Editing a minibinder against a bacterial NifU family protein

The binder covers a surface built from helices, strand edges and cysteine-bearing loops on a bacterial SUF system NifU family Fe-S cluster assembly protein. Nothing here is tested at the bench: all structures and binding effects are model predictions.

Target sequence: MPELSDIYSEVILEHNRHPRNRGRVESPTHESHCDNPTCGDTIDLSLRVKDGRIEDVKFLGEGCAISQASASIMTQMIKGMSVEDAETLEAEFRRMLLEENYQPDAAMLGDLIALQGVKKLHARVKCAVCAWHALDAALSGAATVSTEEK

Starting binder, 65 residues: NMYLYDVEALIEEDGERVPILVEVIAKDPREAMRKVYKMFGLEPEYEAGIYPHLAIFGVERKDLN

Backbone model:
Amino acid sequence: MPELSDIYSEVILEHNRHPRNRGRVESPTHESHCDNPTCGDTIDLSLRVKDGRIEDVKFLGEGCAISQASASIMTQMIKGMSVEDAETLEAEFRRMLLEENYQPDAAMLGDLIALQGVKKLHARVKCAVCAWHALDAALSGAATVSTEEK
Amino acid sequence: NMYLYDVEALIEEDGERVPILVEVIAKDPREAMRKVYKMFGLEPEYEAGIYPHLAIFGVERKDLN
Repeated sequence: MPELSDIYSEVILEHNRHPRNRGRVESPTHESHCDNPTCGDTIDLSLRVKDGRIEDVKFLGEGCAISQASASIMTQMIKGMSVEDAETLEAEFRRMLLEENYQPDAAMLGDLIALQGVKKLHARVKCAVCAWHALDAALSGAATVSTEEK
Repeated sequence: NMYLYDVEALIEEDGERVPILVEVIAKDPREAMRKVYKMFGLEPEYEAGIYPHLAIFGVERKDLN
């Protein structure tokens, strides 16, 4: 049986090698930038939202495998969702990483479940949430956010 | 102005995943990460169809825990 660390690494490595939705959305309605200075990660997020739906979403950036894979998985899952559904997904993902003894909904989270092991790597949680901070900022109209300042 | 960083990564060679720890001197974590990518002939961004053999999982300044 594959160990949990192998499964987590394989999904993350796949998204790192072949990032989905990497680029910039043409004529975006929402944009943001997230910086994680602790690890040096950056995510530039662009979206086109129409009639409450995320028509298109893309990201650019650099950073560790965790931050880039999280962004890749996020954009793959939220493309086509209503903003409301994307926010529900984000809340579940944040609970998986941030709440002790929380049992995440694996069916809802899909490939995001591969990031569950990051919870045990306390310093890496900021890497996993950077893209989602960018999503929050973009949808709320803020231009730039940071995962945390030192 | 310059700090010593430990960079935790995985190298993939012929289907094997090998963890490594690389020490580099850099002014910040982003520079440290970029230096490690350069050591292995990689750029920070990926093109479609390029298969990087190195994935960085952590960058830590050695005087922090």

At the outset, the binder's first helix lies across target Thr38 to Gly40, Glu62 and Gly63. On its third strand, Ile56 makes a backbone hydrogen bond with target Ala65, and Phe57 rests against target Tyr8, Ile12, Ala65 and Ile66. Every edit is to the binder, and each candidate is compared with the parent, the best design so far.

1. Arginine 17 to lysine, arginine 30 to lysine and methionine 33 to arginine give a candidate that outperforms the starting design in silico and becomes the parent. On the first helix, Met33 only rested against target Gly40 and Gly63. Arg33 hydrogen-bonds to the target's Cys39 and Gly40 backbone and forms a salt bridge with its Glu62, chemistry that suits a group with several donors and a positive charge. Lys17, on the second strand, adds a salt bridge to target Glu10, while Lys30 gives up one to target Asp35. The gain belongs to the three edits together.

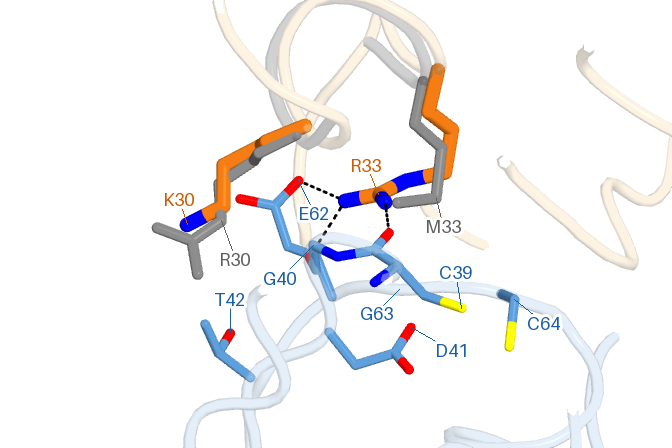
Methionine 33 to arginine and arginine 30 to lysine near target Cys39, Gly40 and Glu62, with old side chains gray, new ones orange and target residues blue. These views use one predicted model apiece and draw its polar contacts as dashes; the discussion ignores those that don't recur across predictions.

2. Leucine 42 to alanine, proline 44 to asparagine and glutamate 45 to glutamine are predicted to stabilize the complex, and are kept. None of these loop positions had a steady contact. Now Gln45 hydrogen-bonds to target Gln68 and the Gly63 backbone, and neighboring Tyr46 reaches target Pro19 and Arg22. Removing a proline and a negative charge may let the loop settle closer.

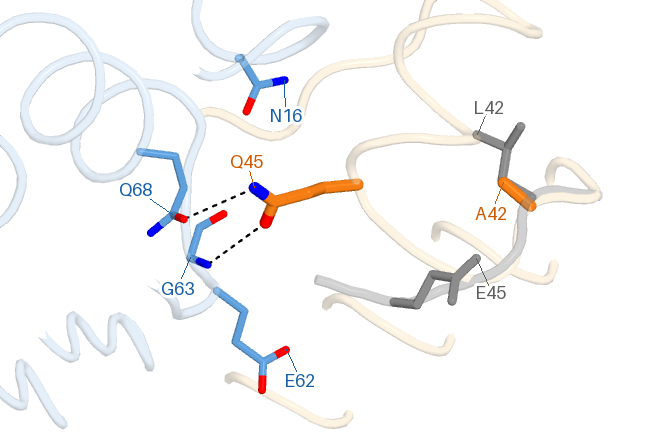
Glutamate 45 to glutamine and leucine 42 to alanine, with target Gly63 and Gln68 and the old binder laid onto the new pose.

3. With proline 19 to leucine, arginine 33 to glutamine and glycine 49 to phenylalanine, the candidate underperforms badly in silico. No reliable pose emerges. Positions 19 and 49 only grazed the target, so losing the charge and reach of Arg33 is a plausible cause, though replacing proline and glycine could also disturb the fold.

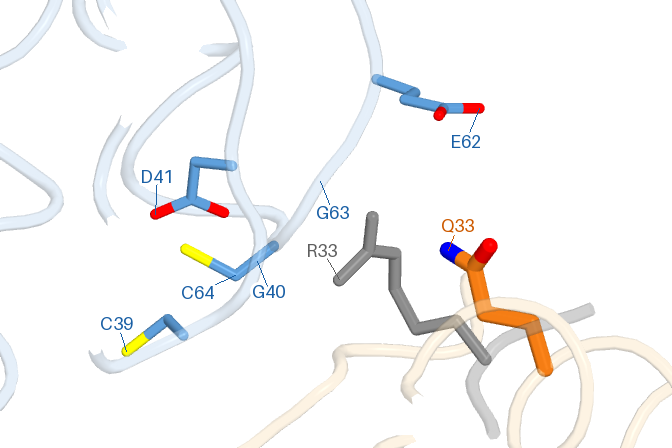
Arginine 33 to glutamine beside target Cys39, Gly40 and Glu62.

4. Alanine 9 to valine, glutamate 43 to threonine and lysine 62 to arginine outperform the parent in silico and carry forward. None touches the target steadily, before or after. Gln45 trades target Gly63 and Gln68 for Asn16, and Tyr46 gains target Arg17. Valine suits a strand and may firm up the fold, but the contacts do not clearly explain the gain.

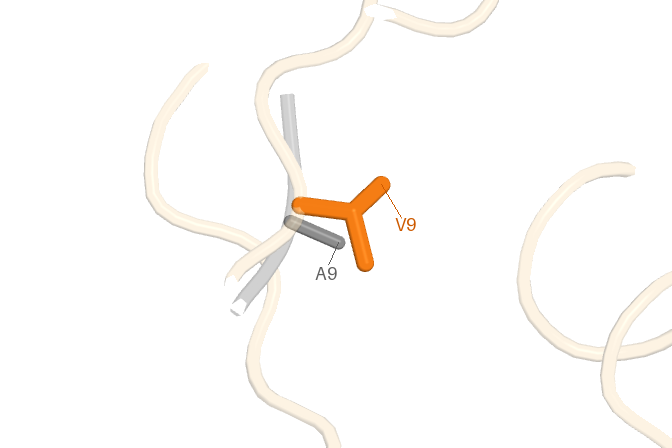
Alanine 9 to valine, with no target residue close enough to draw.

5. Alanine 48 to isoleucine, isoleucine 50 to glycine and histidine 53 to isoleucine are predicted to destabilize the complex. Of these loop residues only His53 lay against the target, at Arg17, and Ile53 does not. Gln45 also lets go of target Asn16, suggesting that the loop shifts.

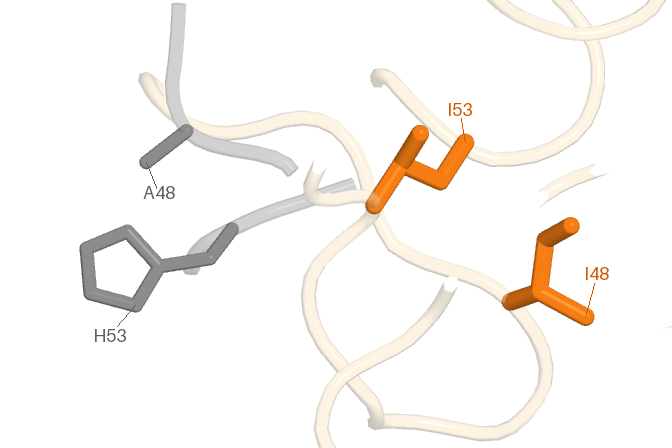
Histidine 53 to isoleucine and alanine 48 to isoleucine, with the old binder laid onto the new pose and no target residue nearby.

6. The candidate with lysine 30 to proline, glutamine 45 to proline and isoleucine 56 to alanine underperforms by a wide margin in silico. Its placement is uncertain. Proline cannot donate the hydrogen bond Gln45 made to target Asn16 and may strain the helix at 30, while alanine may weaken the strand that meets target Ala65.

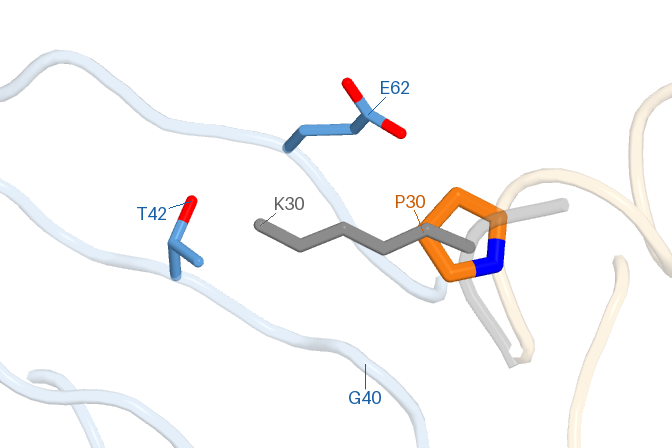
Lysine 30 to proline near target Gly40, Thr42 and Glu62.

7. Lysine 17 to arginine, lysine 30 to arginine, arginine 33 to methionine and glutamine 45 to glutamate are predicted to destabilize the complex strongly. Met33 cannot make the hydrogen bonds to target Cys39 and Gly40, although Arg30 takes over the salt bridge to target Glu62. Glu45 leaves target Asn16 and sits near that same Glu62, where like charges should repel.

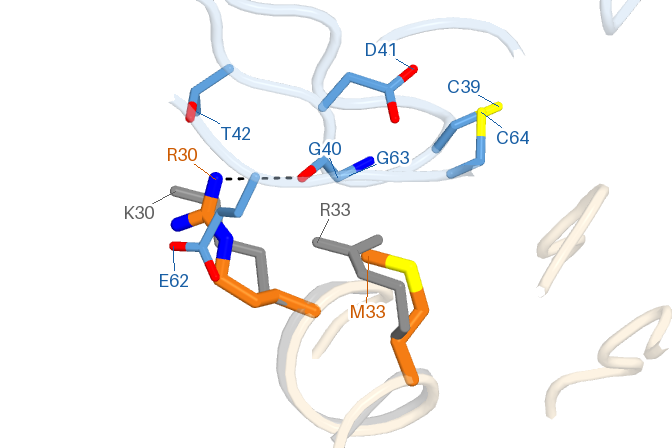
Arginine 33 to methionine and lysine 30 to arginine beside target Cys39, Gly40 and Glu62.

8. Asparagine 1 to glutamine, lysine 27 to glutamate, glutamate 47 to aspartate and isoleucine 50 to glycine yield a new parent, which outperforms the old one in silico. All four lie in loops without steady target contacts. Binder Glu12 no longer sits near target Glu10, which may ease repulsion, but two packing contacts also vanish and the cause remains unclear. Gly50 appeared in candidate 5 too, so an edit can accompany either outcome.

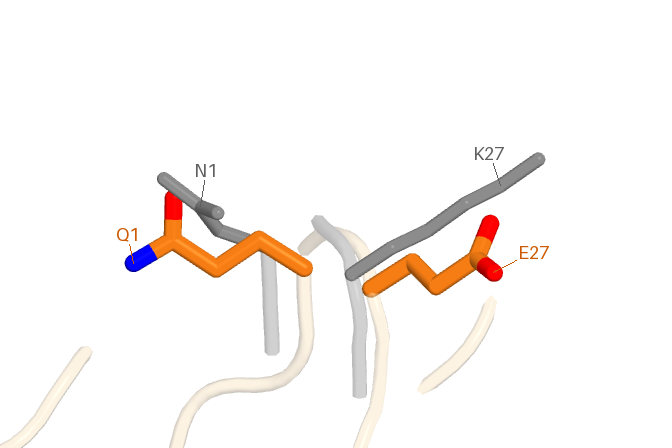
Asparagine 1 to glutamine and lysine 27 to glutamate, with no target residue within drawing range.

9. Lysine 17 to arginine, lysine 30 to arginine and arginine 33 to methionine make the candidate underperform sharply in silico. This reverses candidate 1 while keeping Gln45, so a large loss does not require the Glu45 of candidate 7. Binder Arg17 still pairs with target Glu10, and Arg30 pairs with target Glu62. That leaves the missing backbone hydrogen bonds from position 33 as the likeliest explanation.

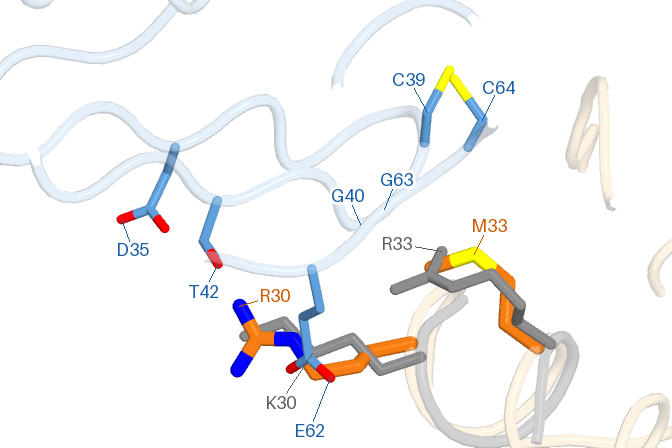
Arginine 33 to methionine and lysine 30 to arginine, with target Asp35, Cys39, Gly40 and Glu62.

10. For lysine 17 to aspartate, glutamine 45 to glutamate and glutamate 60 to arginine, the prediction is a heavily destabilized complex. Two charge reversals remove two salt bridges: position 17 with target Glu10, and position 60, on the third strand, with target Arg124. Glu45 finds a hydrogen bond to the target's Gly63 backbone, apparently too little to compensate.

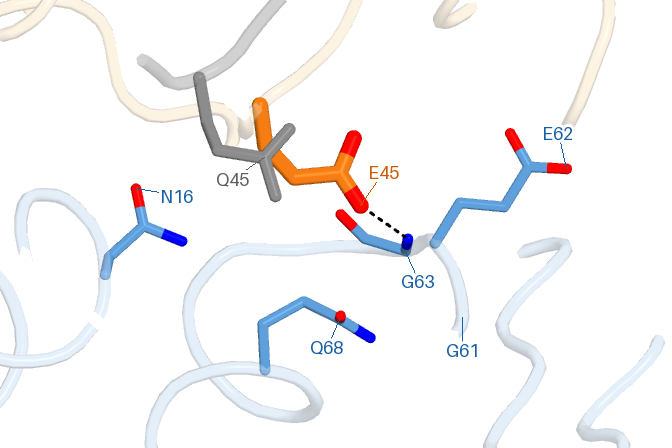
Glutamine 45 to glutamate among target Asn16, Glu62, Gly63 and Gln68.

11. Arginine 33 to phenylalanine, arginine 34 to isoleucine, tyrosine 51 to phenylalanine and phenylalanine 57 to tryptophan severely underperform in silico. The binder cannot be placed with confidence. Phe33 has no donors for the target backbone, and tryptophan may overfill the site where Phe57 met target Ile7, Tyr8, Ile12, Leu13, Ala65 and Ile66.

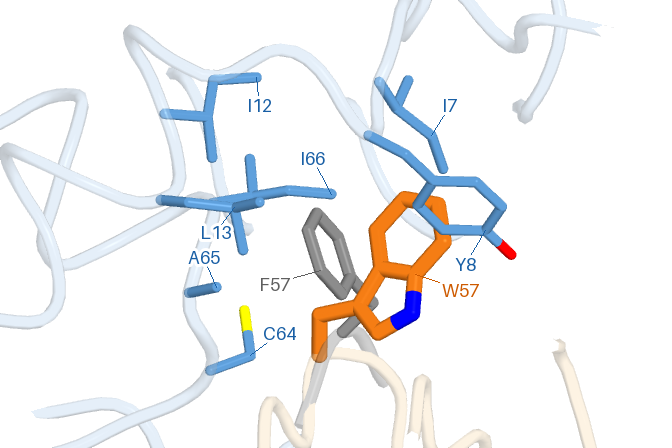
Phenylalanine 57 to tryptophan near target Tyr8, Ile12 and Ile66, with the variant laid onto the earlier design's pose.

12. Arginine 33 to glutamate, arginine 34 to methionine and proline 52 to tyrosine are predicted to destabilize the complex greatly. Glu33 loses arginine's polar contacts and brings a negative charge near target Asp41. Tyr52 drops the backbone hydrogen bond Pro52 made to target Arg17. Lys30 picks up the salt bridge to target Glu62, but again that pairing seems an inadequate substitute.

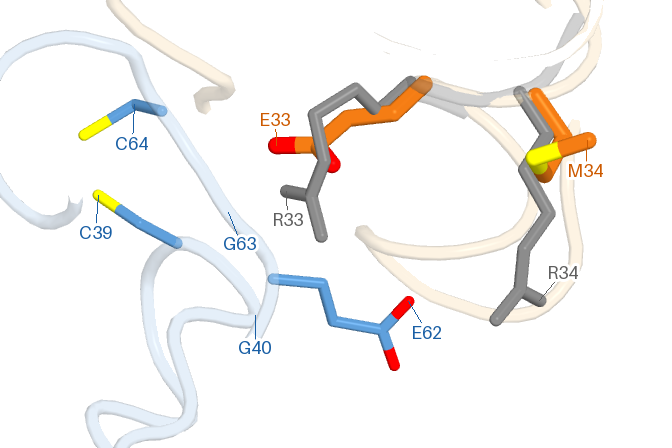
Arginine 33 to glutamate and arginine 34 to methionine near target Cys39, Gly40 and Glu62.

13. With leucine 10 to glutamine, lysine 30 to leucine and phenylalanine 57 to tyrosine, the candidate markedly underperforms in silico. Gln10, on the first strand, loses target Leu13; Tyr57 loses target Ile7 and Leu13; Leu30 loses target Gly40. The polar groups at 10 and 57 probably suit this greasy patch poorly.

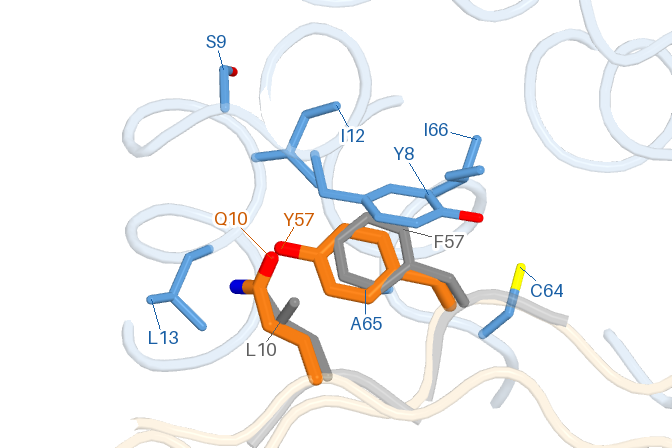
Phenylalanine 57 to tyrosine and leucine 10 to glutamine beside target Tyr8, Ile12 and Leu13.

14. Proline 29 to tryptophan, alanine 48 to glutamine and alanine 55 to threonine are predicted to destabilize the complex substantially. Trp29 loses proline's contact with target Cys39, and Arg33 loses its hydrogen bond there, as though the large ring displaces the helix. Thr55 gains contacts with target Leu13 and Arg17, without rescuing the candidate.

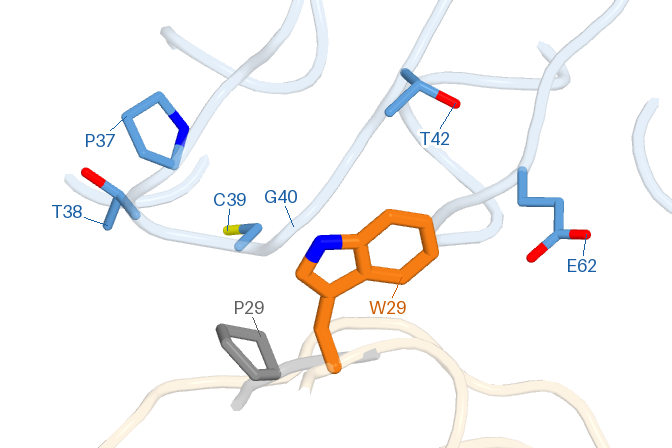
Proline 29 to tryptophan beside target Pro37, Cys39 and Gly40.

15. Proline 19 to lysine, proline 29 to alanine, alanine 48 to tryptophan and glutamate 60 to aspartate underperform in silico. Ala29 keeps target Cys39 but loses Gly40, and the shorter Asp60 keeps the salt bridge to target Arg124 but not the packing. Trp48 leans on target Arg17 while Tyr46 and Pro52 lose their hold on it. Preserving the charge pair may limit the damage.

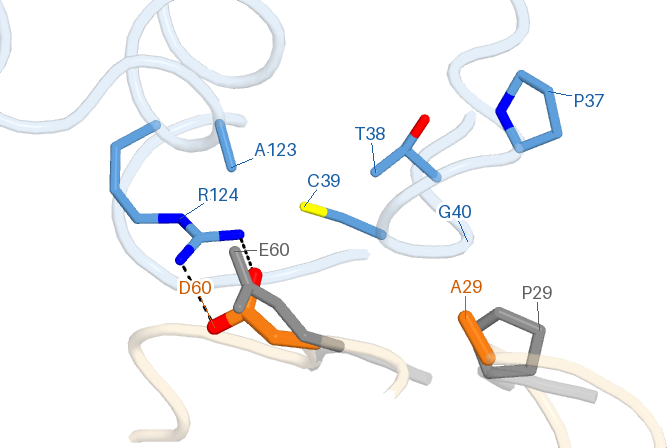
Proline 29 to alanine and glutamate 60 to aspartate, with target Cys39, Gly40 and Arg124.

16. A large predicted destabilization follows from arginine 34 to lysine, histidine 53 to valine and glutamate 60 to lysine. Positions 34 and 53 had little or no contact. Lys60 abandons target Arg124, as expected for two positive groups. Elsewhere, Arg33 loses its bridge to target Glu62, and Tyr46 and Pro52 release target Arg17.

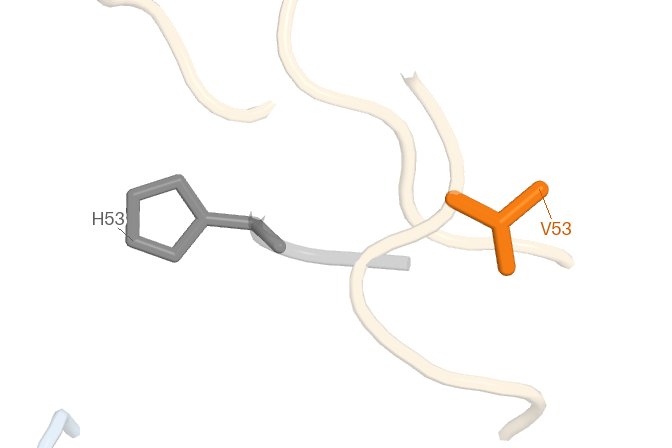
Histidine 53 to valine, with the old binder laid onto the new pose and no target residue near enough to show.

17. Leucine 10 to alanine, lysine 30 to tyrosine, alanine 55 to leucine and valine 59 to threonine considerably underperform in silico. Tyr30 adds target Pro37 and Thr42, and Leu55 settles against target Leu13, Asn16 and Ala65. However, Ala10 no longer reaches target Leu13, Arg33 loses its salt bridge, and Tyr46 its hydrogen bond to target Arg22. The added bulk may come at the expense of established contacts.

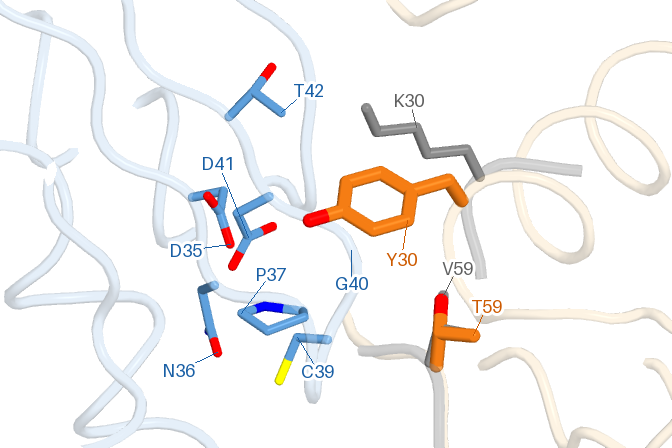
Lysine 30 to tyrosine and valine 59 to threonine near target Pro37, Gly40 and Thr42.

18. Proline 29 to valine, lysine 30 to valine, alanine 55 to arginine and phenylalanine 57 to valine are predicted to destabilize the complex severely. There is no dependable pose to inspect. Valine is a poor helix former and probably too small to replace Phe57, while Arg55 may crowd target Leu13 and Ala65.

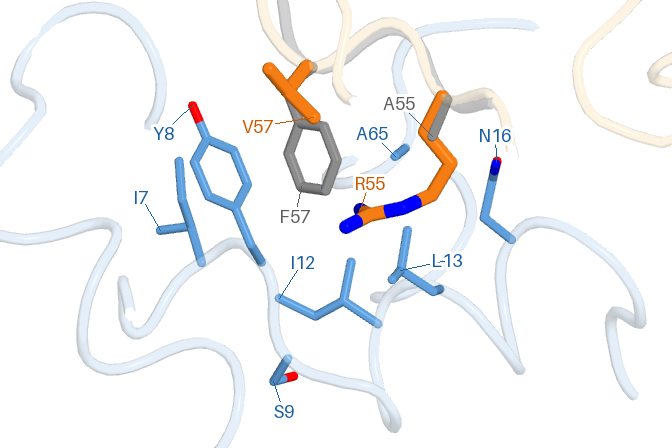
Phenylalanine 57 to valine and alanine 55 to arginine near target Ile12, Leu13 and Ala65, with the variant laid onto the earlier design's pose.

19. The candidate carrying leucine 10 to valine, arginine 34 to lysine, tyrosine 46 to phenylalanine and phenylalanine 57 to serine greatly underperforms in silico. Ser57 makes backbone hydrogen bonds to target Tyr8 and Arg124, but of the ring's packing partners it keeps only Tyr8. Val10 falls short of target Leu13, and Phe46, lacking a hydroxyl, loses the hydrogen bond to target Arg22. Uncovering the hydrophobic patch is probably the main cost.

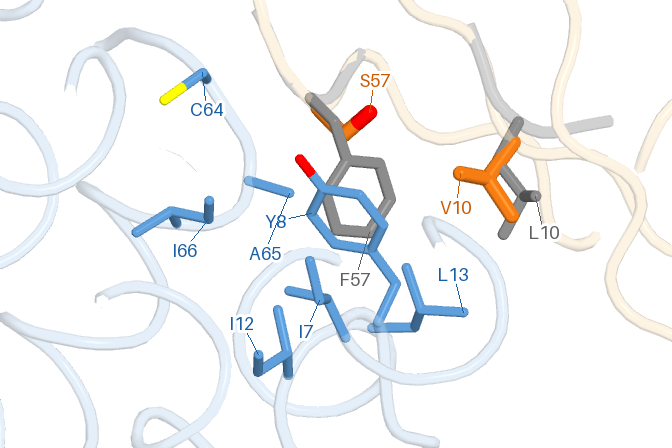
Phenylalanine 57 to serine and leucine 10 to valine beside target Tyr8, Ile12, Leu13 and Ile66.

The best design is candidate 8, which also carries the edits of candidates 1, 2 and 4. It far outperforms the starting binder in silico, and its interface is predicted with confidence.

Final sequence: QMYLYDVEVLIEEDGEKVPILVEVIAEDPKEARRKVYKMFGATNQYDAGGYPHLAIFGVERRDLN

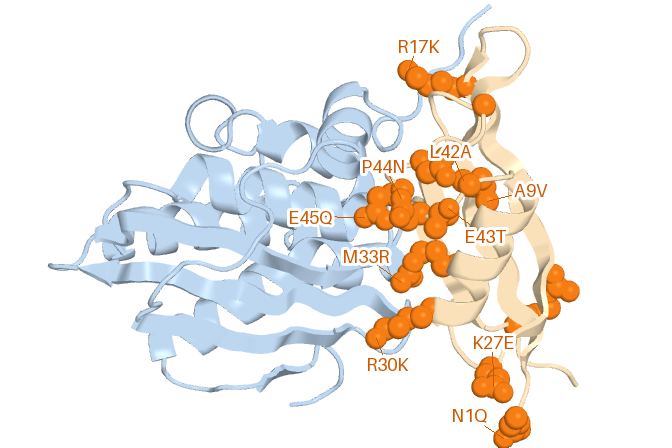
The final complex, with the target pale blue, the binder pale orange and side chains that differ from the start as orange spheres.

Because edits always came in groups, what this target wants at any one position is an inference. The predictions favor arginine at binder position 33, donating hydrogen bonds to the target's Cys39 and Gly40 backbone and pairing with its Glu62, with compact Pro29 and Lys30 alongside. On the hydrophobic patch around target Tyr8 and Leu13 they favor phenylalanine at 57 and leucine at 10, with the Ile56 backbone bonded to target Ala65.

Around these, the predictions favor a positive residue at 17 facing target Glu10 and glutamate at 60 facing target Arg124. In the binder's long loop, they favor neutral Gln45 by target Asn16, Tyr46 against target Arg17, Pro19 and Arg22, and Pro52 bonded through its backbone to target Arg17. They disfavor replacing Arg33, reversing either flanking charge, adding bulk at 29, and making positions 10 or 57 smaller or more polar.